A tryptophan sits midway along a short strand of the target, a DUF2509 domain-containing protein from Pantoea, with a second tryptophan beside it and a loop rich in proline and glycine nearby. Facing this site is a 123-residue nanobody. All structures and outcomes here are computed, and none has been confirmed by experiment.

The target sequence: MKQAGNSTLGMVLLVLLMGGLTLHATRTRLAQGMVLVADEQQHHQDFWLAAGALQWGKVQHWPQTPGWQCQWWVTEQWRSCLLRMEDDRGLLQGSGTGRELALWHWVSLQGNQIRFRAHGWIDYCPLADAALCQAAARIQPGGNPGSDAAAGDEY

The starting nanobody: EVQLVESGGGLVQPGRSLTLSCAASGFTFSNNLMGWYRQAPGKQRELVAAINDVNTLYADSVKGRFTISRDNAKNSIYLQMNSLRPEDTALYYCAKSRTGIVSPFNDDLFDYWGQGTQVTVSS

This is the structural model for those sequences.
């Protein structure tokens, strides 16, 4: 009933080989897709941390001192920083504490409080001077005037 | 009612380690932020590290060298200080905050303070 021979064995080996190649290719594509999904999840987490920090910073009290000033909410992992500029303008930065992704919003300065400007949301630092953008990252939570005050003196 | 008592300070050589302890009473650690501040002679007080139930925060000058930890059963926090340097010489304070917020321009967010323990790093 069954024919046994080199032709039948060859067909079985071909099927096994094709099956093995197909499984390998599928596993490789799955692994690449899982890496992309993990990167997407990290980006979403960092984005929501930055967005939360930005909204939190909007309602904080900010002294009327020139330069970058930062506050941290440890529980939420939020870092919010304000740059006071001329003509009652400011730039608010929000990020997750220790995270690189940041969001910005143009604000109006009203004493020790700030208010979002219409259409002021930005996902990149809008300042022409890149060194000024980077100065916010040097602000420390320690309350040391030397570390924070030095950034304020460079406008 | 709230009491914070620091211990573990001393004189050590550069490159050595110390562990500071802060025993707390009069409140529950749940969602209270605890922190270590230090003040060197002639300088203003600065945050070293802070911890609550969910997260930590470190000053950049101590990242990778210092580790803050807590033991809820003992109502205590600890600061493990490794690779000590002469610039770490300071009076170290334990402090408590009910807000969980750290603001370099507002030390009043920490409402209770210990008496401090001296750390001196010198050859």

Residues are numbered sequentially along each chain, without an antibody numbering scheme. At the start, the binder's CDR3 loop lies along target Q71 to V74, a stretch that includes that central W72. CDR2 sits near target V74, T75 and Q77, while the framework meets the target loop from Q140 to P145. Each step mutates the current lead, the best design so far.

## Step 1: P104D

Is the P104D version predicted to be a better binder than the starting design? No, it comes out far poorer. Binder P104, in CDR3, rests against target W72 and P141, whereas the aspartate variant cannot be placed reliably. Trading a rigid, nonpolar ring for a charge may cost both packing and loop shape, at least in this version of the nanobody.

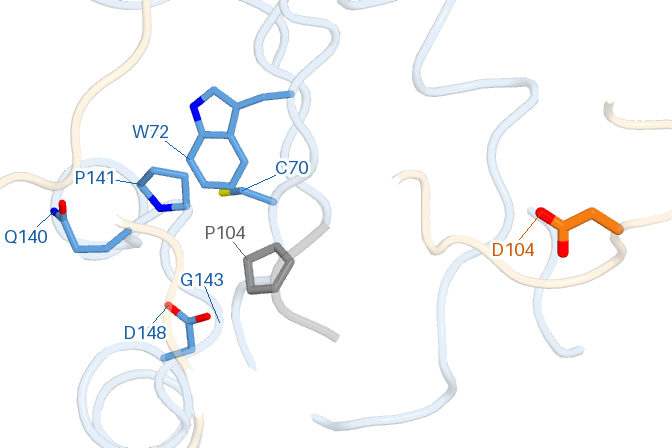
P104D overlaid on the earlier pose, with the old side chain gray, the new one orange and target residues, including W72 and P141, blue. Dashes in these pictures mark polar contacts in a single prediction; the description keeps to bonds found in a majority of the models.

## Step 2: N52D

Is N52D a predicted gain-of-affinity mutation? Yes, modelled affinity improves, and this becomes the current lead. The CDR2 residue hydrogen-bonds to target T75 before and after, so the contacts alone don't explain the gain. A charged carboxylate may be a stronger acceptor for the threonine hydroxyl than a neutral amide.

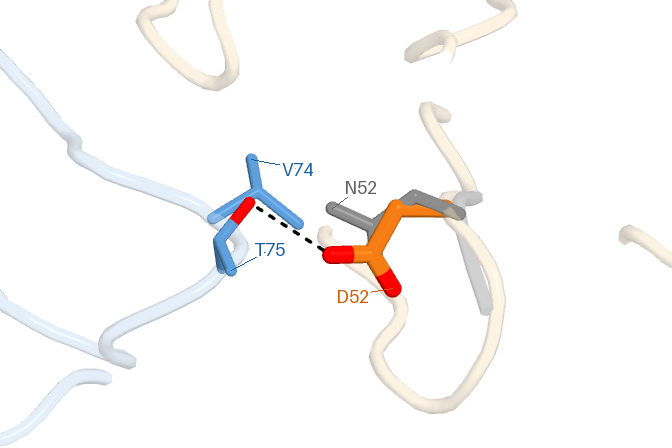
N52D beside target V74 and T75.

## Step 3: N55G+P104D+D111A

Is N55G+P104D+D111A expected to bind more tightly than the current lead? No, predicted binding is far weaker. In the lead, CDR2's N55 hydrogen-bonds to target Q77 and the backbone of V74 and T75. Binder P104 lies against target W72, P141 and G143, while CDR3's D111 has no lasting contact. The variant finds no dependable pose, and the blame cannot be divided, although P104D has already done badly alone.

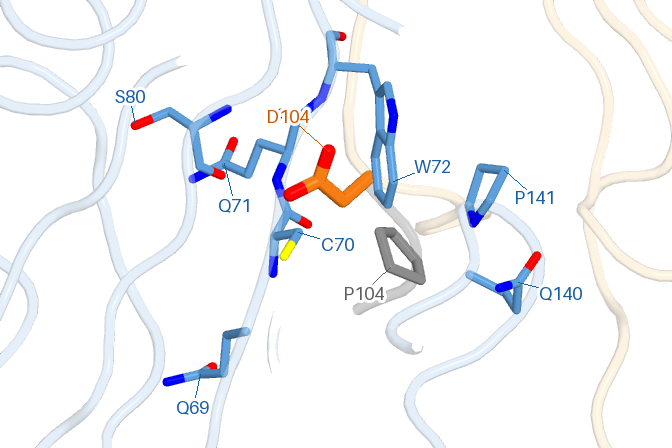
P104D superimposed on the earlier pose, near target C70, W72 and P141.

## Step 4: G100V+I101Y+F105H

Would G100V+I101Y+F105H be predicted to bind better or worse? Far worse. All three positions are in CDR3: G100 pairs backbones with target V74, I101 leans on target W56 and W73, and F105 nestles among target W62, P63, Q69 and Q71. After mutation, no convincing complex emerges. The new shapes may spoil the loop's fit, but their separate effects are unknown.

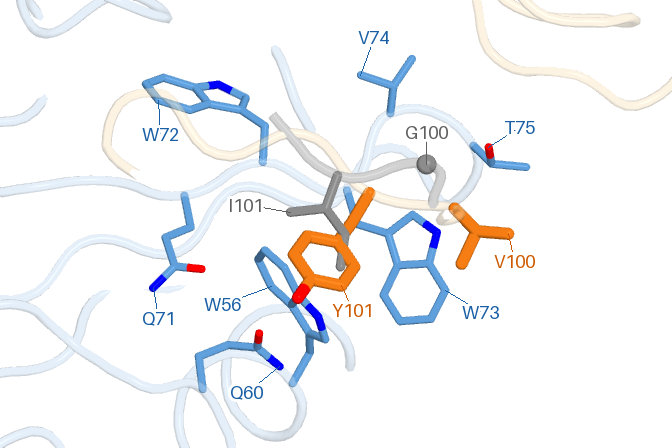
I101Y and G100V with target W56, W73 and V74.

## Step 5: S103Y

Does S103Y make a better binder in the prediction? No, a far poorer one. The small CDR3 serine sits against target Q71, and with tyrosine the nanobody's placement becomes uncertain. A reasonable inference is that there is too little room here for an aromatic ring.

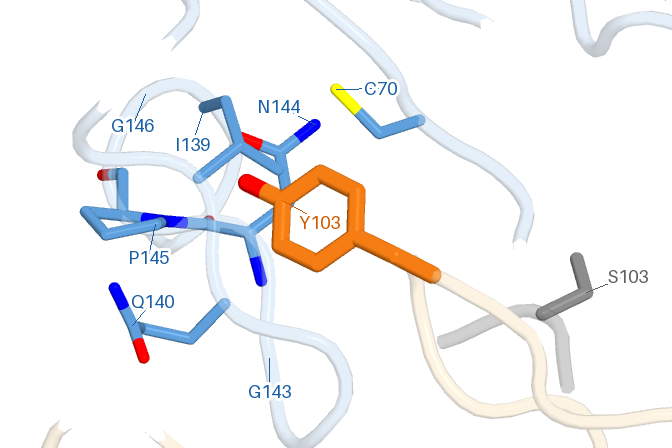
S103Y laid over the earlier pose, with target C70, I139, G143 and N144.

## Step 6: V102P

Does V102P raise the computed affinity? No, it lowers it sharply. Binder V102 joins CDR3 to target W72 through backbone hydrogen bonding, and the proline variant has no trustworthy pose. Proline lacks a backbone NH and restricts the chain's angles, so it probably disrupts this strand-like pairing.

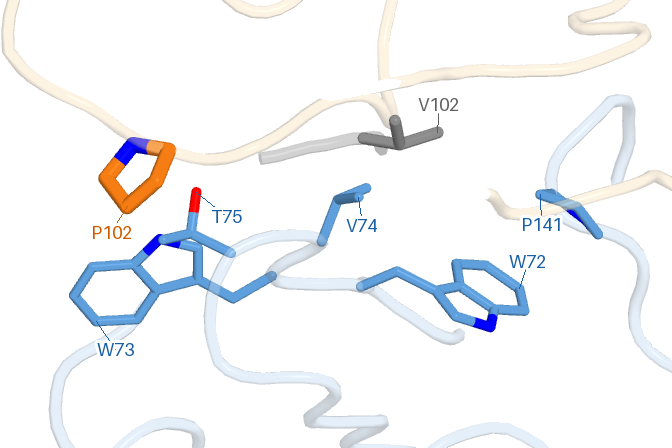
V102P overlaid on the earlier pose beside target W72, W73 and P141.

## Step 7: Y58G+A59L+F105R

Is Y58G+A59L+F105R modelled to hold the target more tightly? No, predicted binding is weaker. In CDR2, position 58 only grazes target P141 either way, while L59 makes fuller contact with target Q140 than alanine does. In CDR3, R105 keeps target P63 but gives up W62, Q69 and Q71.

The pose also shifts, separating binder I101 from target W73 and binder P104 from target P141. Losing the phenyl ring is a plausible cause, though the mutations are not tested separately.

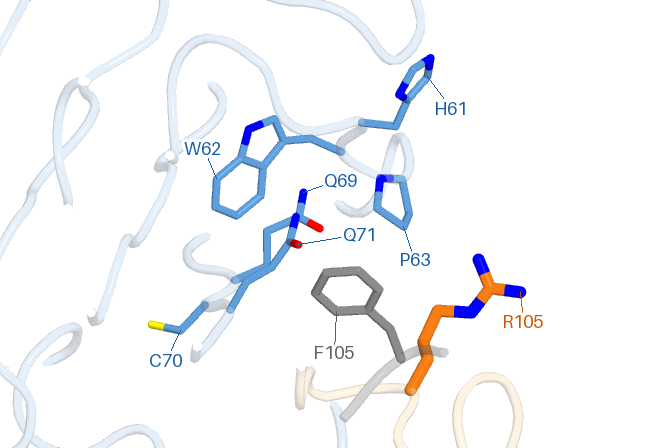
F105R among target W62, P63, Q69 and Q71.

## Step 8: N55V

Should we expect N55V to bind better or worse than the current lead? The prediction is far worse. Binder N55 hydrogen-bonds to target V74, T75 and Q77, which a valine side chain cannot do, and the variant has no well-defined place on the target. Valine's branched shape may also suit this part of CDR2 poorly.

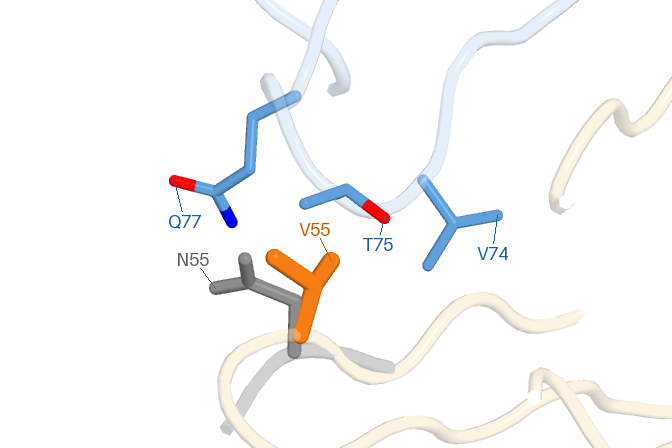
N55V placed on the earlier pose, next to target V74, T75 and Q77.

## Step 9: A59Y

Is the A59Y version a better binder, as modelled? No, it is a poorer one. The alanine only brushes target Q140 and P141. Tyrosine settles against Q140, but elsewhere binder S103 loses its contact with target Q71. Added bulk in CDR2 may therefore come at the expense of CDR3's fit.

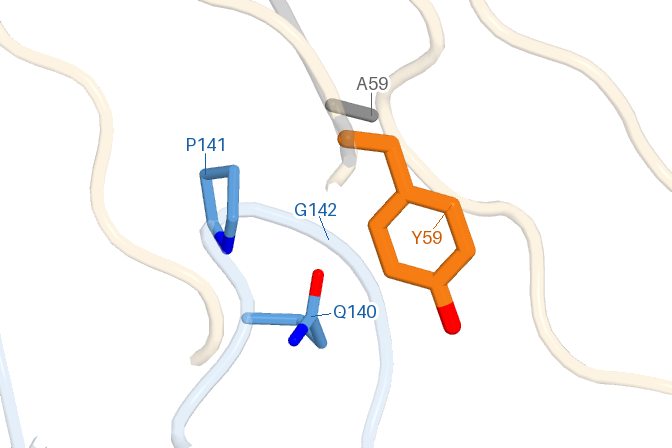
A59Y with target Q140, P141 and G142.

## Step 10: N55H+A59F+G100W

Does N55H+A59F+G100W bring a predicted gain in affinity? No, it brings a large loss. Binder H55 still touches target Q77 but lacks the asparagine's hydrogen bonds. F59 meets target Q140, and W100 adds packing against target W73 and T75 while keeping the backbone link to V74. Framework E46 loses target G142. The new aromatic contacts apparently fail to offset what is lost, though no single mutation can be blamed.

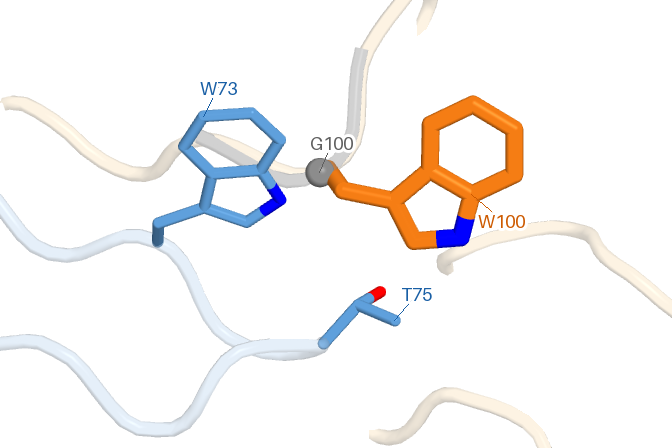
G100W beside target W73 and T75.

## Step 11: G100H

Is G100H predicted to bind more tightly than the current lead? Yes, and it is carried forward alongside N52D. Histidine preserves the backbone pairing with target V74 and adds a hydrogen bond to target T75, which binder V54 now touches too. Binder E46 loses target G142, and binder I101 loses target W73. The closer engagement of T75, whose hydroxyl suits a polar partner, seems to outweigh those losses.

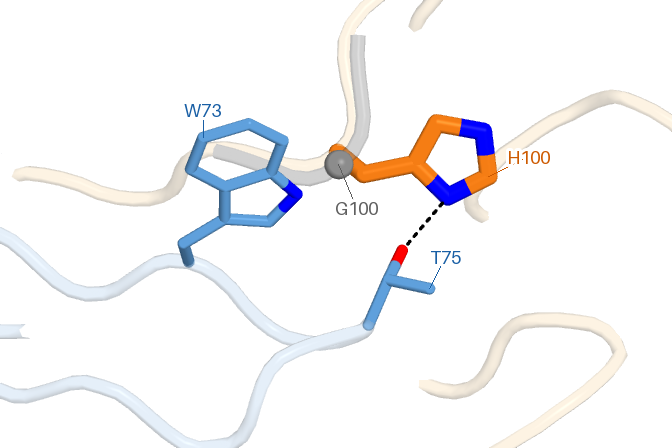
G100H beside target W73 and T75.

## Step 12: N55G+P104D+L109D

Would N55G+P104D+L109D bind better or worse in the model? Better, and all three mutations join the current lead. Binder G55 retains only glancing contact with target V74 and Q77, and CDR3 position 109 has no steady partner before or after.

The pose shifts, however. Where P104 lies against target W72, P141 and G142, D104 meets target Q69, W72 and I139 and hydrogen-bonds to the backbone of C70 through both its backbone and its side chain. Framework Y37 gains a hydrogen bond to the backbone of target G142, along with packing against G142 and P145.

N55G and P104D also appear in step 3, with a very different result. This design differs in having H100 and D109 and in keeping D111. Some part of that context presumably makes the new pose accessible, but no one mutation can take the credit.

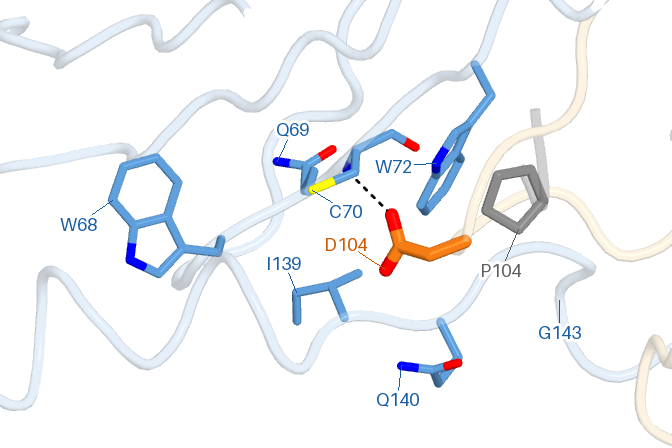
P104D with target Q69, C70, W72 and I139.

## Step 13: D104W

Is the D104W version expected to be the better binder? No, it is predicted to be poorer. Tryptophan keeps the backbone pairing with target C70 and reaches target G143 and P145, but drops the side-chain hydrogen bond to C70. Binder F105 also gains P145, while framework Y37 and R45 lose it and Y37 loses its bond to target G142. The large ring may draw this target loop away from the framework.

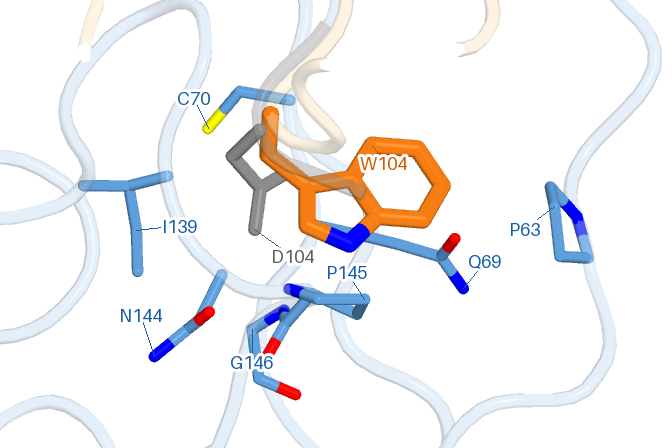
D104W near target Q69, C70, I139 and P145.

## Step 14: D104S

Is D104S a gain in computed affinity? No, predicted affinity is about unchanged, so D104 stays. Serine preserves the hydrogen bonding to target C70 and the contact with W72, while giving up Q69 and I139. In this pose, a small hydrogen-bonding side chain seems to matter more than a negative charge.

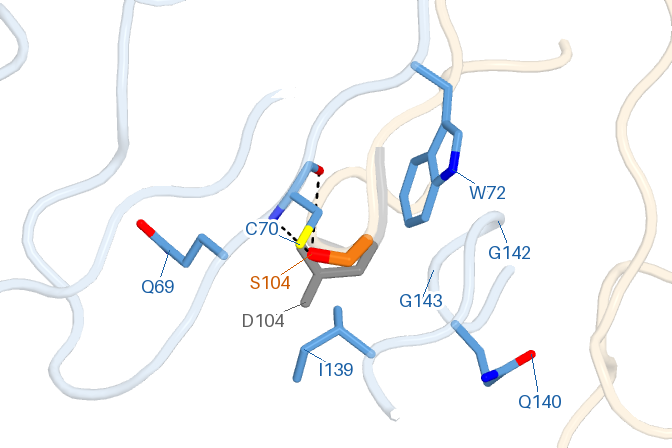
D104S near target Q69, C70, W72 and I139.

## Step 15: D52N

Is the D52N variant predicted to bind more tightly? No, modelled binding is far weaker. Binder D52 hydrogen-bonds to both the side chain and the backbone of target T75, and restoring asparagine leaves no reliable pose. This agrees with step 2: the two residues are nearly the same size, which points to the carboxylate's chemistry as the useful feature.

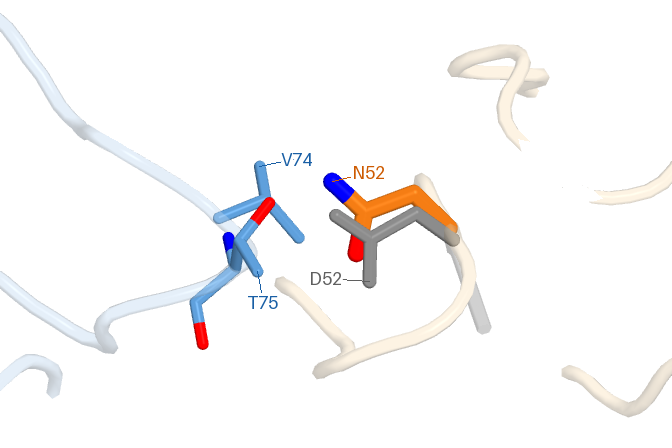
D52N superimposed on the earlier pose, beside target V74 and T75.

## Step 16: V102T

Would V102T be expected to bind better or worse? Far worse. Binder V102 pairs backbones with target W72 and rests against target P141, whereas the threonine variant cannot be positioned with confidence. Unlike proline, threonine keeps the backbone NH and roughly the shape of valine. Swapping a methyl for a hydroxyl is enough, suggesting that the position also needs a nonpolar side chain.

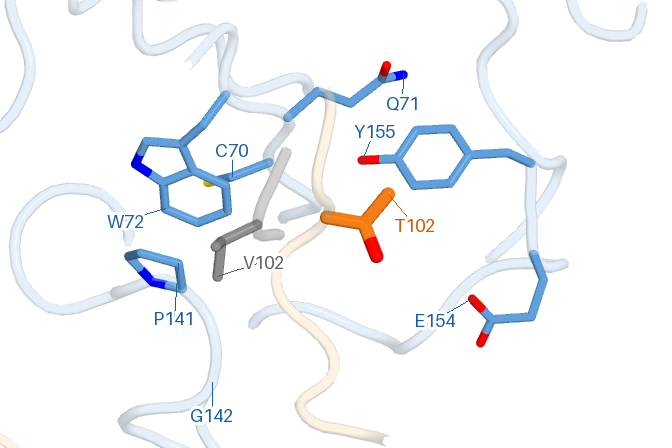
V102T with target Q71, W72 and P141.

## Step 17: T56H

Does T56H give a better predicted binder than the current lead? No, the two are on par, and T56 stays. This CDR2 residue hydrogen-bonds to target Q77 through its backbone in both designs, which probably explains why the side-chain swap matters so little.

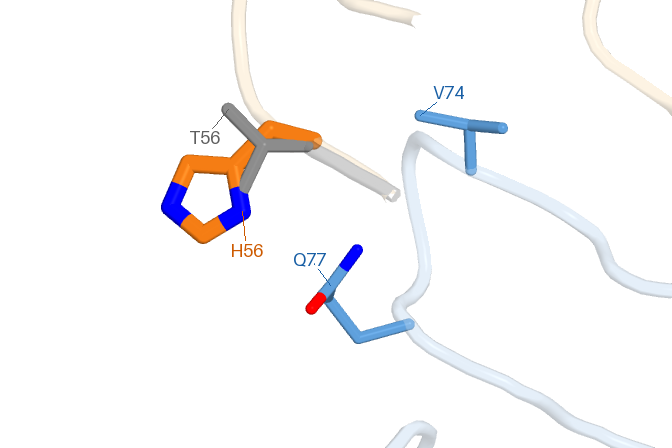
T56H near target V74 and Q77.

## What this target wants

The best design overall is the one from step 12, carrying N52D+N55G+G100H+P104D+L109D. It is predicted to bind far better than the start, with a confidently modelled interface.

Its sequence: EVQLVESGGGLVQPGRSLTLSCAASGFTFSNNLMGWYRQAPGKQRELVAAIDDVGTLYADSVKGRFTISRDNAKNSIYLQMNSLRPEDTALYYCAKSRTHIVSDFNDDDFDYWGQGTQVTVSS

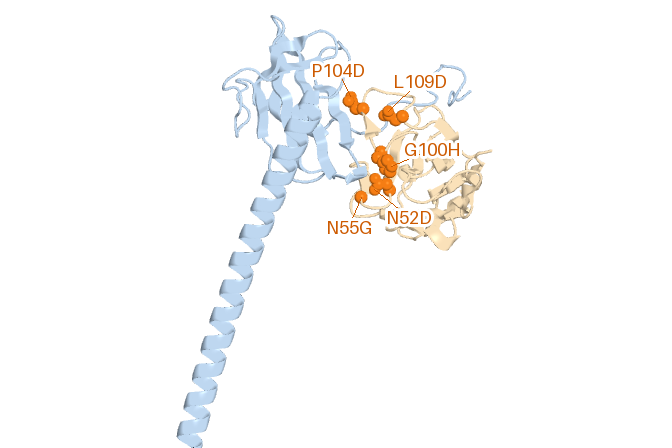
The whole final complex, with the target pale blue, the binder pale orange and the side chains that differ from the start as orange spheres.

The predictions favor a CDR3 that pairs its backbone with the target's, with binder positions 100, 102 and 104 facing target V74, W72 and C70. Position 102 appears to need both a free NH and a nonpolar side chain, as valine provides. Position 104 takes a small polar residue, aspartate or serine, in the final pose, although aspartate fares badly in earlier designs. Binder I101 and F105 cover the target's tryptophan-bearing patches and look worth keeping, though neither is mutated alone.

Around target T75, the predictions favor hydrogen-bonding partners: aspartate at binder position 52 and histidine at 100. Binder position 56 accepts threonine or histidine, and 55 tolerates glycine in the final combination. Framework Y37, R45, L47 and D60 complete the interface along the target loop from Q140 to P145.

The modelled results argue against proline or threonine at binder position 102, asparagine at 52, valine at 55, tyrosine at 59 or 103, and tryptophan at 104. A bigger side chain can add contacts of its own while costing others elsewhere, so the favored designs preserve the backbone pairing and the framework's hold on the target loop.